# Fitting a minibinder to a Shewanella SRPBCC protein

The surface our binder covers is built from helices, loops and a stretch of strand, with leucines and aromatic rings lying among charged side chains. It belongs to our target, an SRPBCC domain-containing protein from Shewanella.

Here is the target: MLRNTHFAAINLAQMSKNKRQTVRRSILLLIILIWPSLAQAGNVPLIKTDTIIIQAKANDLYNTLLSFDRYALWNPWLFEASGDPSLGGNVWAKLWLDGKEMESNHTIITLETNKAFCWRDEMWYSFLAGGERCRYLIQQDDGSTQVSGSFQFKGVISGLSYLLYKAQMQQGMSDELLGLKTYIESNQ

And here is the starting minibinder, 65 residues forming two helices joined by a loop: MTPEERRLVAELRADVDQLREMLNEELASSGDPNPPPSDATLAMIARIIRKFRRYQELKRRREAQ

A model of the two together, with the target as the first chain:
Amino acid sequence: MLRNTHFAAINLAQMSKNKRQTVRRSILLLIILIWPSLAQAGNVPLIKTDTIIIQAKANDLYNTLLSFDRYALWNPWLFEASGDPSLGGNVWAKLWLDGKEMESNHTIITLETNKAFCWRDEMWYSFLAGGERCRYLIQQDDGSTQVSGSFQFKGVISGLSYLLYKAQMQQGMSDELLGLKTYIESNQ
Amino acid sequence: MTPEERRLVAELRADVDQLREMLNEELASSGDPNPPPSDATLAMIARIIRKFRRYQELKRRREAQ
């Protein structure tokens, strides 16, 4: 339980804290004030997967997609997850980006039973760089389901996010859907 | 894409990677789950925005030809 000597450094930082916070808030406010000009740089295209066919009912897929604690069993891209599967619920996940693990938080914004599941990124920097992600299910008459995904970058630098990460997002979403297909069809 | 556009994209990717490292370090060194960004982090954000606007202008001019 020994306190280290870093508390002396904390006190010095406290003495200048109000001026530094005022400067930081002023810079953040300037970014917010130019936000409309940055957003007018153009609409960011929606990133879509191909549609795949999964030999299972939409209800089974929908329930699997909302069983976040089981993602590690089947999801090669979001390889760990947990959270609240209700509208407005928070969902934490780990994913692969550029060969590195990343953590993310999400808020569920759409739940259409057996049809759609969407969330938005919910990190402090999401106003700058984040996005909205959906999975869509279309039940077929033969008992199979058409499954697809979409993502749209949001935030001040969404155009740059699209430029740099479009391919990785598209591949990651596609890998997830194929992982879901393999998992469900193997457990029938 | 022109050679200059390709160079700007490479620089932007490196700058974004550095920004991500700076943000991760600031989060790791703070007890606050949402720490305010440092002055260095804000300067990097401004640099990224400026370079991205330059890339967009070059792309717009090329596509107008």
């Amino acid at each position: 339980m020994l306190r280290n000597t870093h508390f002396a450094a904390i006190n010095l930082a406290q003495m200048s804290k109000n001026k530094r916070q005022t400067v930081r808030r002023s810079i953040l406010l300037l970014i917010i004030l130019i936000w409309p000009s940055l957003a007018q740089a153009g609409n960011v295209p929606l990133i879509k997967t191909d549609t795949i066919i999964i030999q299972a009912k939409a209800n089974d897929l929908y329930n699997t997609l909302l069983s976040f604690d089981r993602y590690a069993l089947w999801n090669p891209w979001l390889f760990e997850a947990s959270g609240d599967p209700s509208l407005g619920g928070n969902v934490w996940a780990k994913l692969w980006l550029d060969g590195k693990e990343m953590e993310s938080n999400h808020t569920i914004i759409t739940l259409e039973t057996n049809k759609a599941f969407c969330w938005r990124d919910e990190m402090w920097y999401s106003f700058l760089a984040g996005g909205e992600r959906c999975r869509y299910l279309i039940q077929q008459d033969d008992g199979s389901t058409q499954v697809s995904g979409s993502f749209q970058f949001k935030g001040v630098i969404s155009g740059l996010s699209y430029l740099l990460y479009k391919a990785q997002m598209q591949q990651g979403m596609s890998d997830e859907l194929l992982g879901l297909k393999t998992y469900i069809e193997s457990n029938q | 894409m022109t050679p200059e556009e390709r160079r700007l994209v490479a620089e932007l990717r490196a700058d974004v990677d550095q920004l991500r490292e700076m943000l991760n370090e600031e989060l790791a060194s703070s007890g606050d789950p949402n720490p305010p960004p440092s002055d260095a982090t804000l300067a990097m954000i401004a640099r990224i925005i400026r370079k991205f606007r330059r890339y967009q202008e070059l792309k717009r001019r090329r596509e107008a030809q």

Nobody has measured binding here; every structure and outcome is a computed prediction. At each step, a script makes changes to the best design so far, which we call the baseline.

## 1. R13Y, D17W and S38Y

We begin with R13Y and D17W in the first helix and S38Y in the loop, and the design scores far below the baseline. Binder R13 originally rests against target L164 and hydrogen-bonds to its backbone, while binder D17 sits near the like-charged target D98. With the new aromatics, the binder cannot be placed reliably, so we have no contacts to say which change hurts.

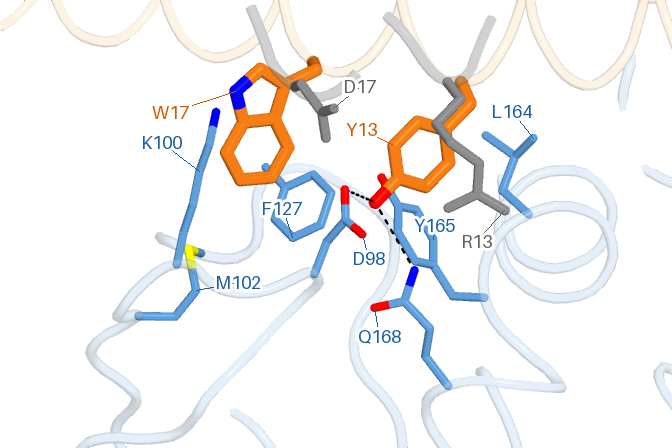
R13Y and D17W near target D98, L164 and Y165, with old side chains gray, new ones orange and target residues blue. These views use one predicted model apiece and draw its polar contacts as dashes; the text follows the consensus of the predictions, so the two can differ.

## 2. R20Y and Y55L

Pairing R20Y in the first helix with Y55L in the second ranks far lower. In the baseline, binder R20 touches target M102 and hydrogen-bonds to target Y165, and binder Y55 leans on target L163. Both helices have a contact altered at once, and the resulting pose is too uncertain to separate the effects.

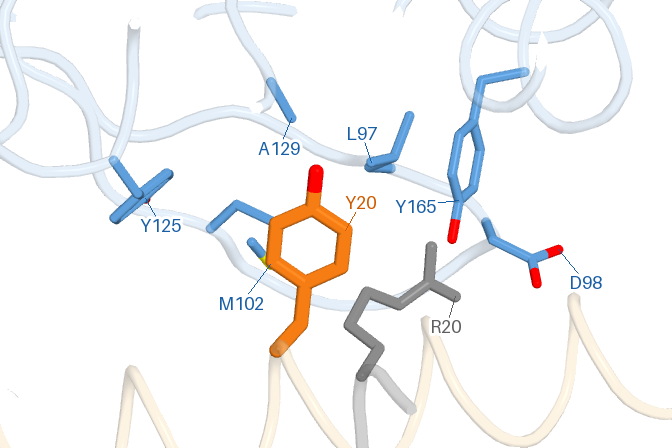
R20Y beside target M102, Y125 and Y165.

## 3. R13Y, N34V and P36K

R13Y returns with the loop changes N34V and P36K, and the result ranks lower. Again, no dependable pose emerges. Binder N34 only grazes target W124 in the baseline, and binder P36 has no steady partner, so replacing the hydrogen-bonding arginine is a plausible cause. An altered loop shape is another.

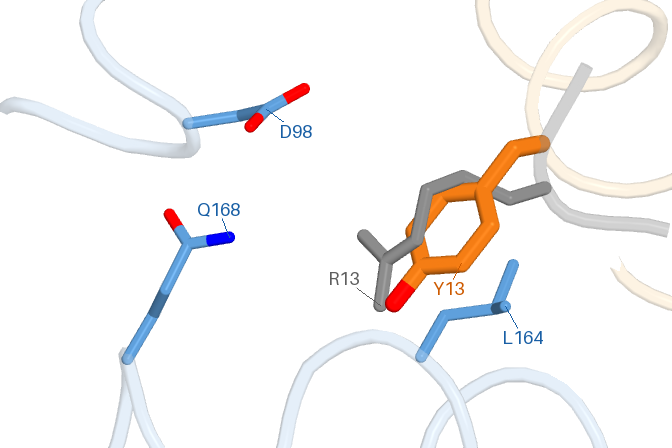
R13Y near target D98, L164 and Q168.

## 4. D17N, L42I and F52M

With D17N in the first helix and L42I and F52M in the second, we score far below the baseline. Binder F52 has the most substantial contacts of the three, lying against target G159 and L160. Flexible methionine may substitute poorly for a flat ring, though without a trustworthy pose that remains a guess.

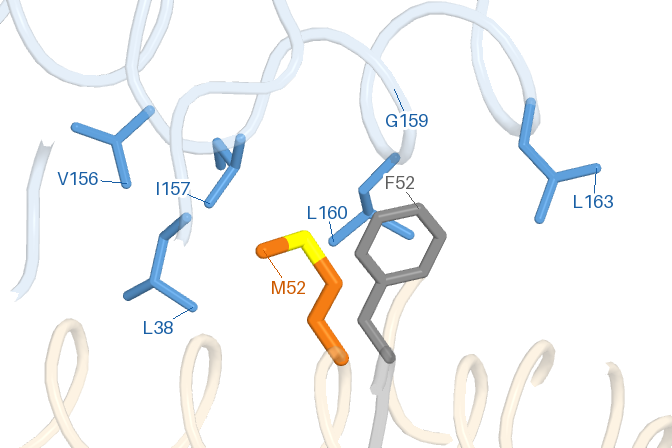
F52M near target G159, L160 and L163.

## 5. P37F

A single loop change, P37F, ranks far higher. The proline has no steady hold on the target, whereas phenylalanine reaches target W124 and F127, and binder P35 now meets that tryptophan too. The likely explanation is that the new ring covers aromatic surface and gives the loop an anchor. This becomes our baseline.

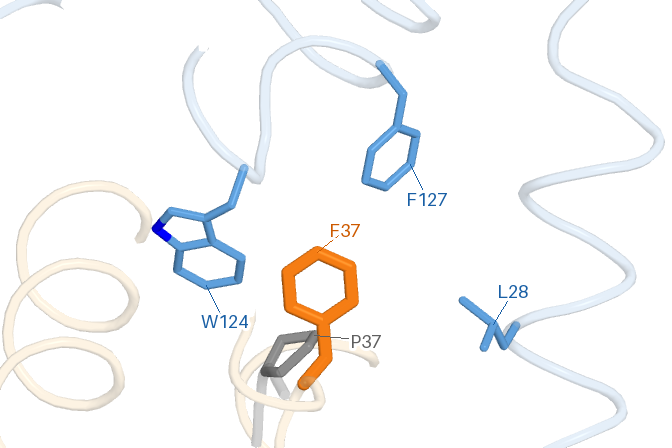
P37F with target L28, W124 and F127.

## 6. I49A and F52Y

Next come I49A and F52Y in the second helix, which score below the baseline. Binder position 49 trades target I34 for W35. The tyrosine keeps target L160 and hydrogen-bonds to its backbone, but leaves target G159 for W35. The whole pose shifts: binder F37 gains target L28, while binder I45 loses target L128. Disturbed packing may outweigh the added bond.

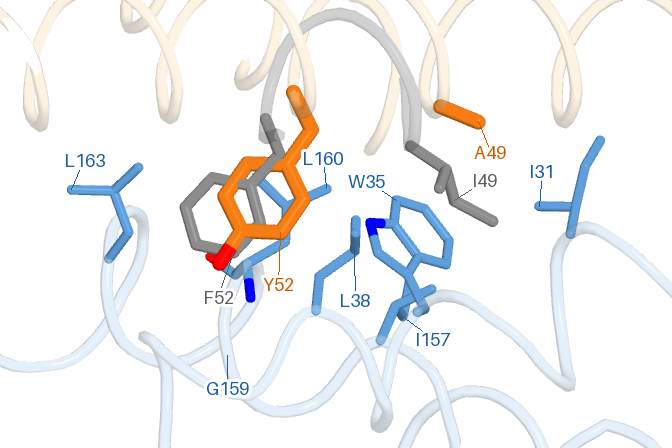
F52Y and I49A near target W35, G159 and L160.

## 7. R20Y and L27K

Together, R20Y and L27K in the first helix rank higher. In this baseline, binder R20 sits near another positive charge, target K100. Tyrosine removes that pairing, keeps target M102 and adds target Y125. Binder K27 lies against target W124, as the leucine does. Elsewhere, binder V16 gains target L160, and binder F37 gains target Y125.

We keep both changes. R20Y also appears in step 2, so that setback may reflect Y55L or the absence of the loop anchor.

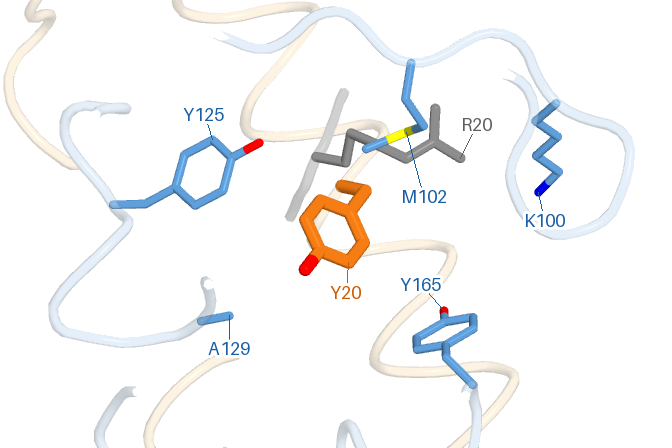
R20Y among target K100, M102 and Y125.

## 8. N34H

N34H, in the loop, scores level with the baseline. Asparagine and histidine both rest on target W124, so the ring seems to offer little extra. A salt bridge appears between binder D17 and target K100 without lifting the ranking, and we keep the asparagine.

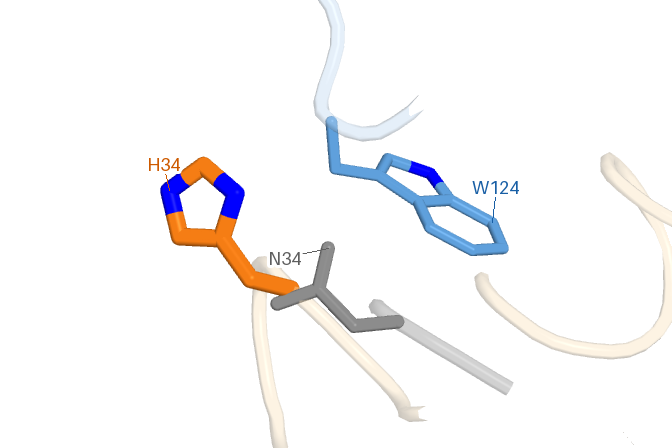
N34H beside target W124.

## 9. L42Q and F52Y

Combining L42Q and F52Y in the second helix leaves the ranking about the same. Binder position 42 gives up target L29 and only brushes target R24. The tyrosine retains target G159 and L160, adding a hydrogen bond to the latter's backbone, but binder V16 loses that leucine. Gains and losses may cancel, and the baseline stays.

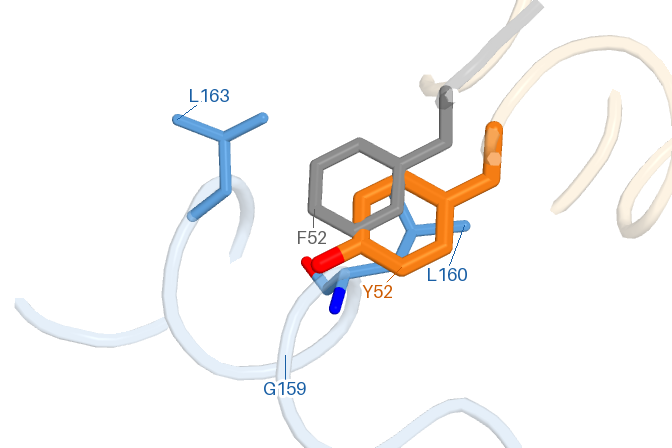
F52Y with target G159, L160 and L163.

## 10. E26D, S29A and F52W

Now take E26D and S29A in the first helix with F52W in the second: the design scores above the baseline. Binder positions 26 and 29 have no steady target contact before or after. Tryptophan keeps target G159 and L160 and extends to target L163, which binder V9 now also meets.

Glycine leaves room on a helix surface for a broad ring, so F52W is the likeliest contributor, though it is not tested alone. All three changes go forward.

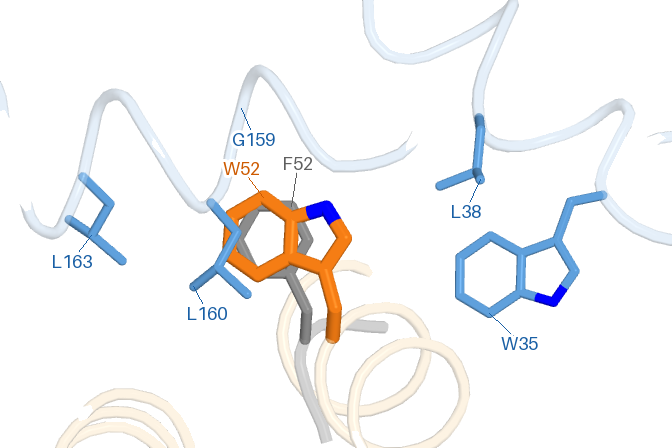
F52W with target G159, L160 and L163.

## 11. D17Q and L19I

The first-helix pair D17Q and L19I ranks about even with the baseline. Glutamine lies against target D98 without aspartate's like charge, but loses the hydrogen bond to target Y165, perhaps an even trade. Binder position 19 gives up only a faint contact with target L128. Neither change is kept.

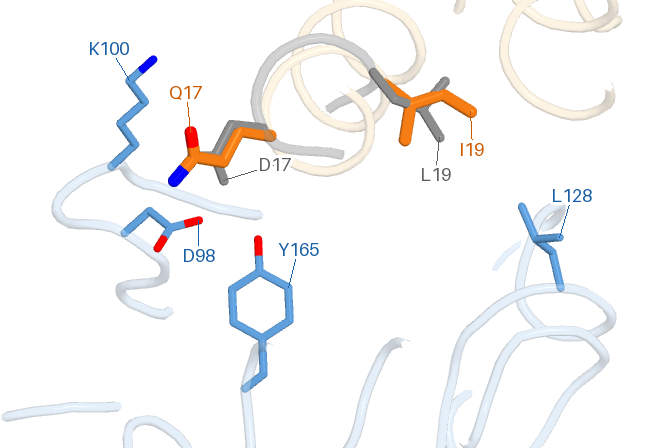
D17Q and L19I near target D98, L128 and Y165.

## 12. I48A, I49T and R53E

Changing the second helix with I48A, I49T and R53E ranks far lower. Alanine no longer reaches target I157, threonine exchanges one set of glancing contacts for another, and glutamate loses arginine's contact with target W35.

The pose shifts, separating binder V9, Y20 and K27 from target L163, M102 and E103, respectively. New salt bridges link binder D17 and D39 to target K100 and R25, but apparently cannot make up for the lost packing.

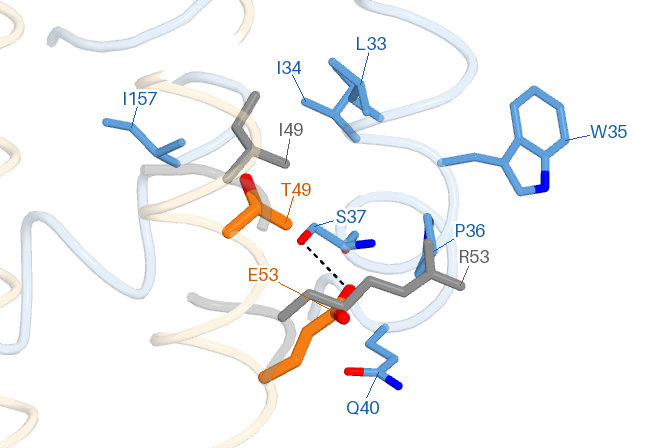
R53E and I49T near target L33, W35, P36 and S37.

## 13. I45L, W52Y and R53A

On the same helix, I45L, W52Y and R53A score below the baseline. Leucine preserves the contact with target L128, but alanine lets go of target W35. Tyrosine touches that tryptophan and hydrogen-bonds to the backbone of target L160, while leaving target G159 and L163. Binder V9, K27 and F37 also lose contacts, so the cost may be spread across the interface.

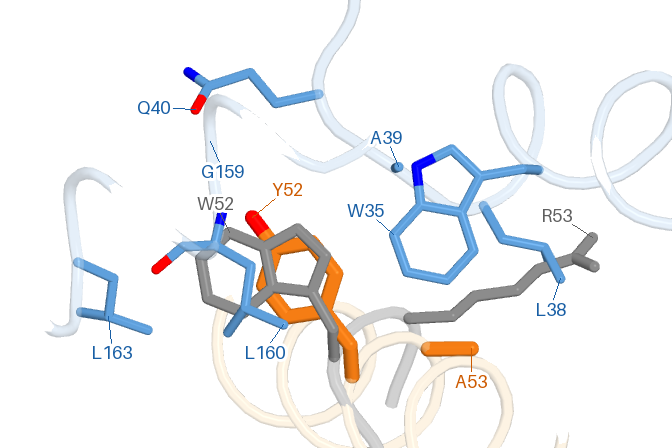
W52Y and R53A near target W35, G159, L160 and L163.

## 14. R13N, D39E and L42Q

The ranking holds roughly steady with R13N in the first helix and D39E and L42Q in the second. Asparagine still touches target L164, without the backbone hydrogen bond. Glutamate loses aspartate's salt bridge to target R24, and glutamine keeps target L28 but leaves that arginine. These polar bonds therefore look dispensable here. The baseline stands.

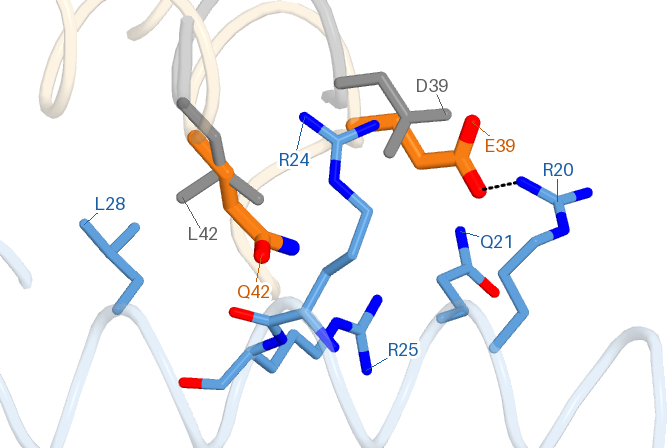
L42Q and D39E near target R24 and L28.

## 15. F37Y

Back in the loop, F37Y scores about the same as the baseline. The ring still meets target W124 and F127, gaining a hydrogen bond to the tryptophan's backbone and losing target Y125. The aromatic ring itself seems to be what counts, and we retain phenylalanine.

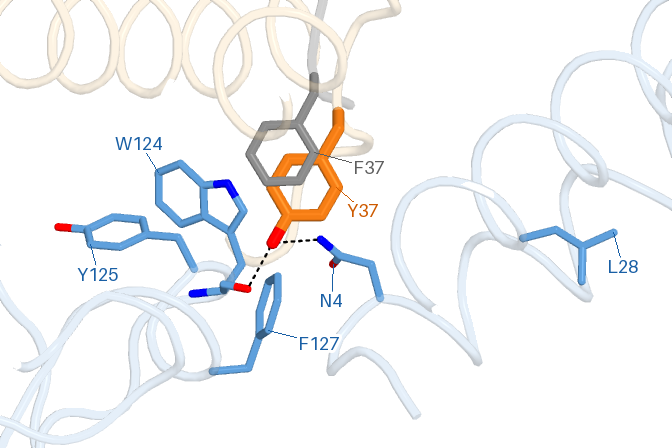
F37Y with target W124, Y125 and F127.

## 16. L23I and W52F

With L23I in the first helix and W52F in the second, the design ranks lower. Isoleucine maintains the contacts with target W124 and Y125. The smaller ring, however, loses target L163, as does binder V9, and binder K27 loses its salt bridge to target E103. This supports our reading of step 10, although L23I may share the cost.

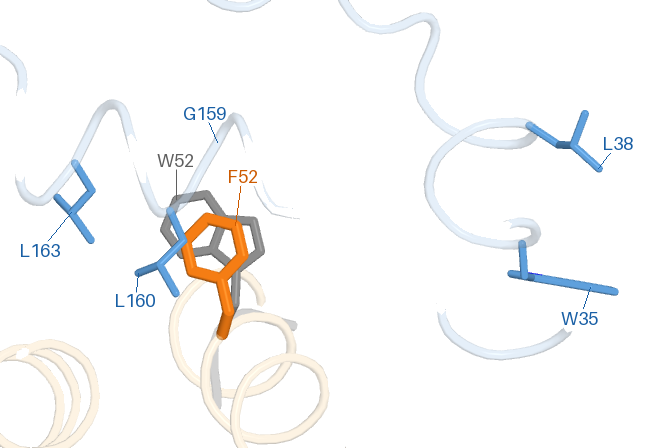
W52F with target G159, L160 and L163.

## 17. N34S, L42K and I49L

N34S in the loop, with L42K and I49L in the second helix, ranks alongside the baseline. Serine, like asparagine, only skims target W124. Lysine gives up target R24 and L28, while binder L49 replaces light contacts with firmer ones at target L33 and I34. Binder Q56 also gains a hydrogen bond to target Q40. These effects may offset one another, and the changes are not kept.

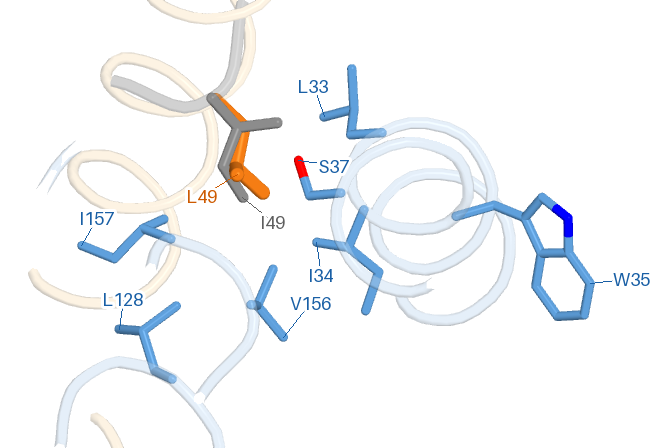
I49L near target L33, I34 and I157.

## What this target wants

The best design carries R20Y, E26D, L27K, S29A, P37F and F52W. It ranks far higher than the start, with a confidently predicted interface.

Here is its sequence: MTPEERRLVAELRADVDQLYEMLNEDKAASGDPNPPFSDATLAMIARIIRKWRRYQELKRRREAQ

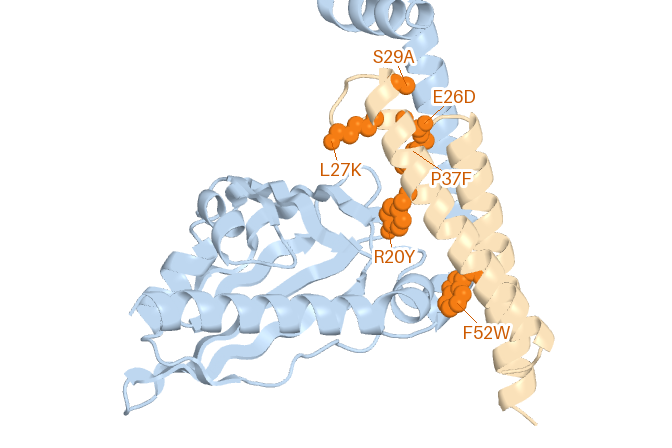
The final complex, with the target pale blue, the binder pale orange and side chains that differ from the start as orange spheres.

So what do the predictions favor? Most clearly, they favor phenylalanine or tyrosine at binder position 37, against target W124 and F127. They also favor tryptophan at binder position 52, spanning target G159, L160 and L163, and tyrosine at binder position 20, against target M102 and Y125. Lysine at binder position 27 offers both a hydrocarbon stem for target W124 and a charge for target E103. These last three preferences rest on combined changes.

Around them, nonpolar binder residues L12, V16, L23, I45 and I48 fill out the modelled interface, with binder R53 on target W35 and binder Y55 on target L163. Binder positions 34, 39 and 42 appear more forgiving once the loop is anchored.

The predictions argue against trimming the second helix's contact residues together or shrinking its tryptophan, and both designs with tyrosine at binder position 13 rank lower. An extra hydrogen bond or salt bridge does not reliably help. Better predicted binding goes mainly with covering this target's aromatic and aliphatic surface.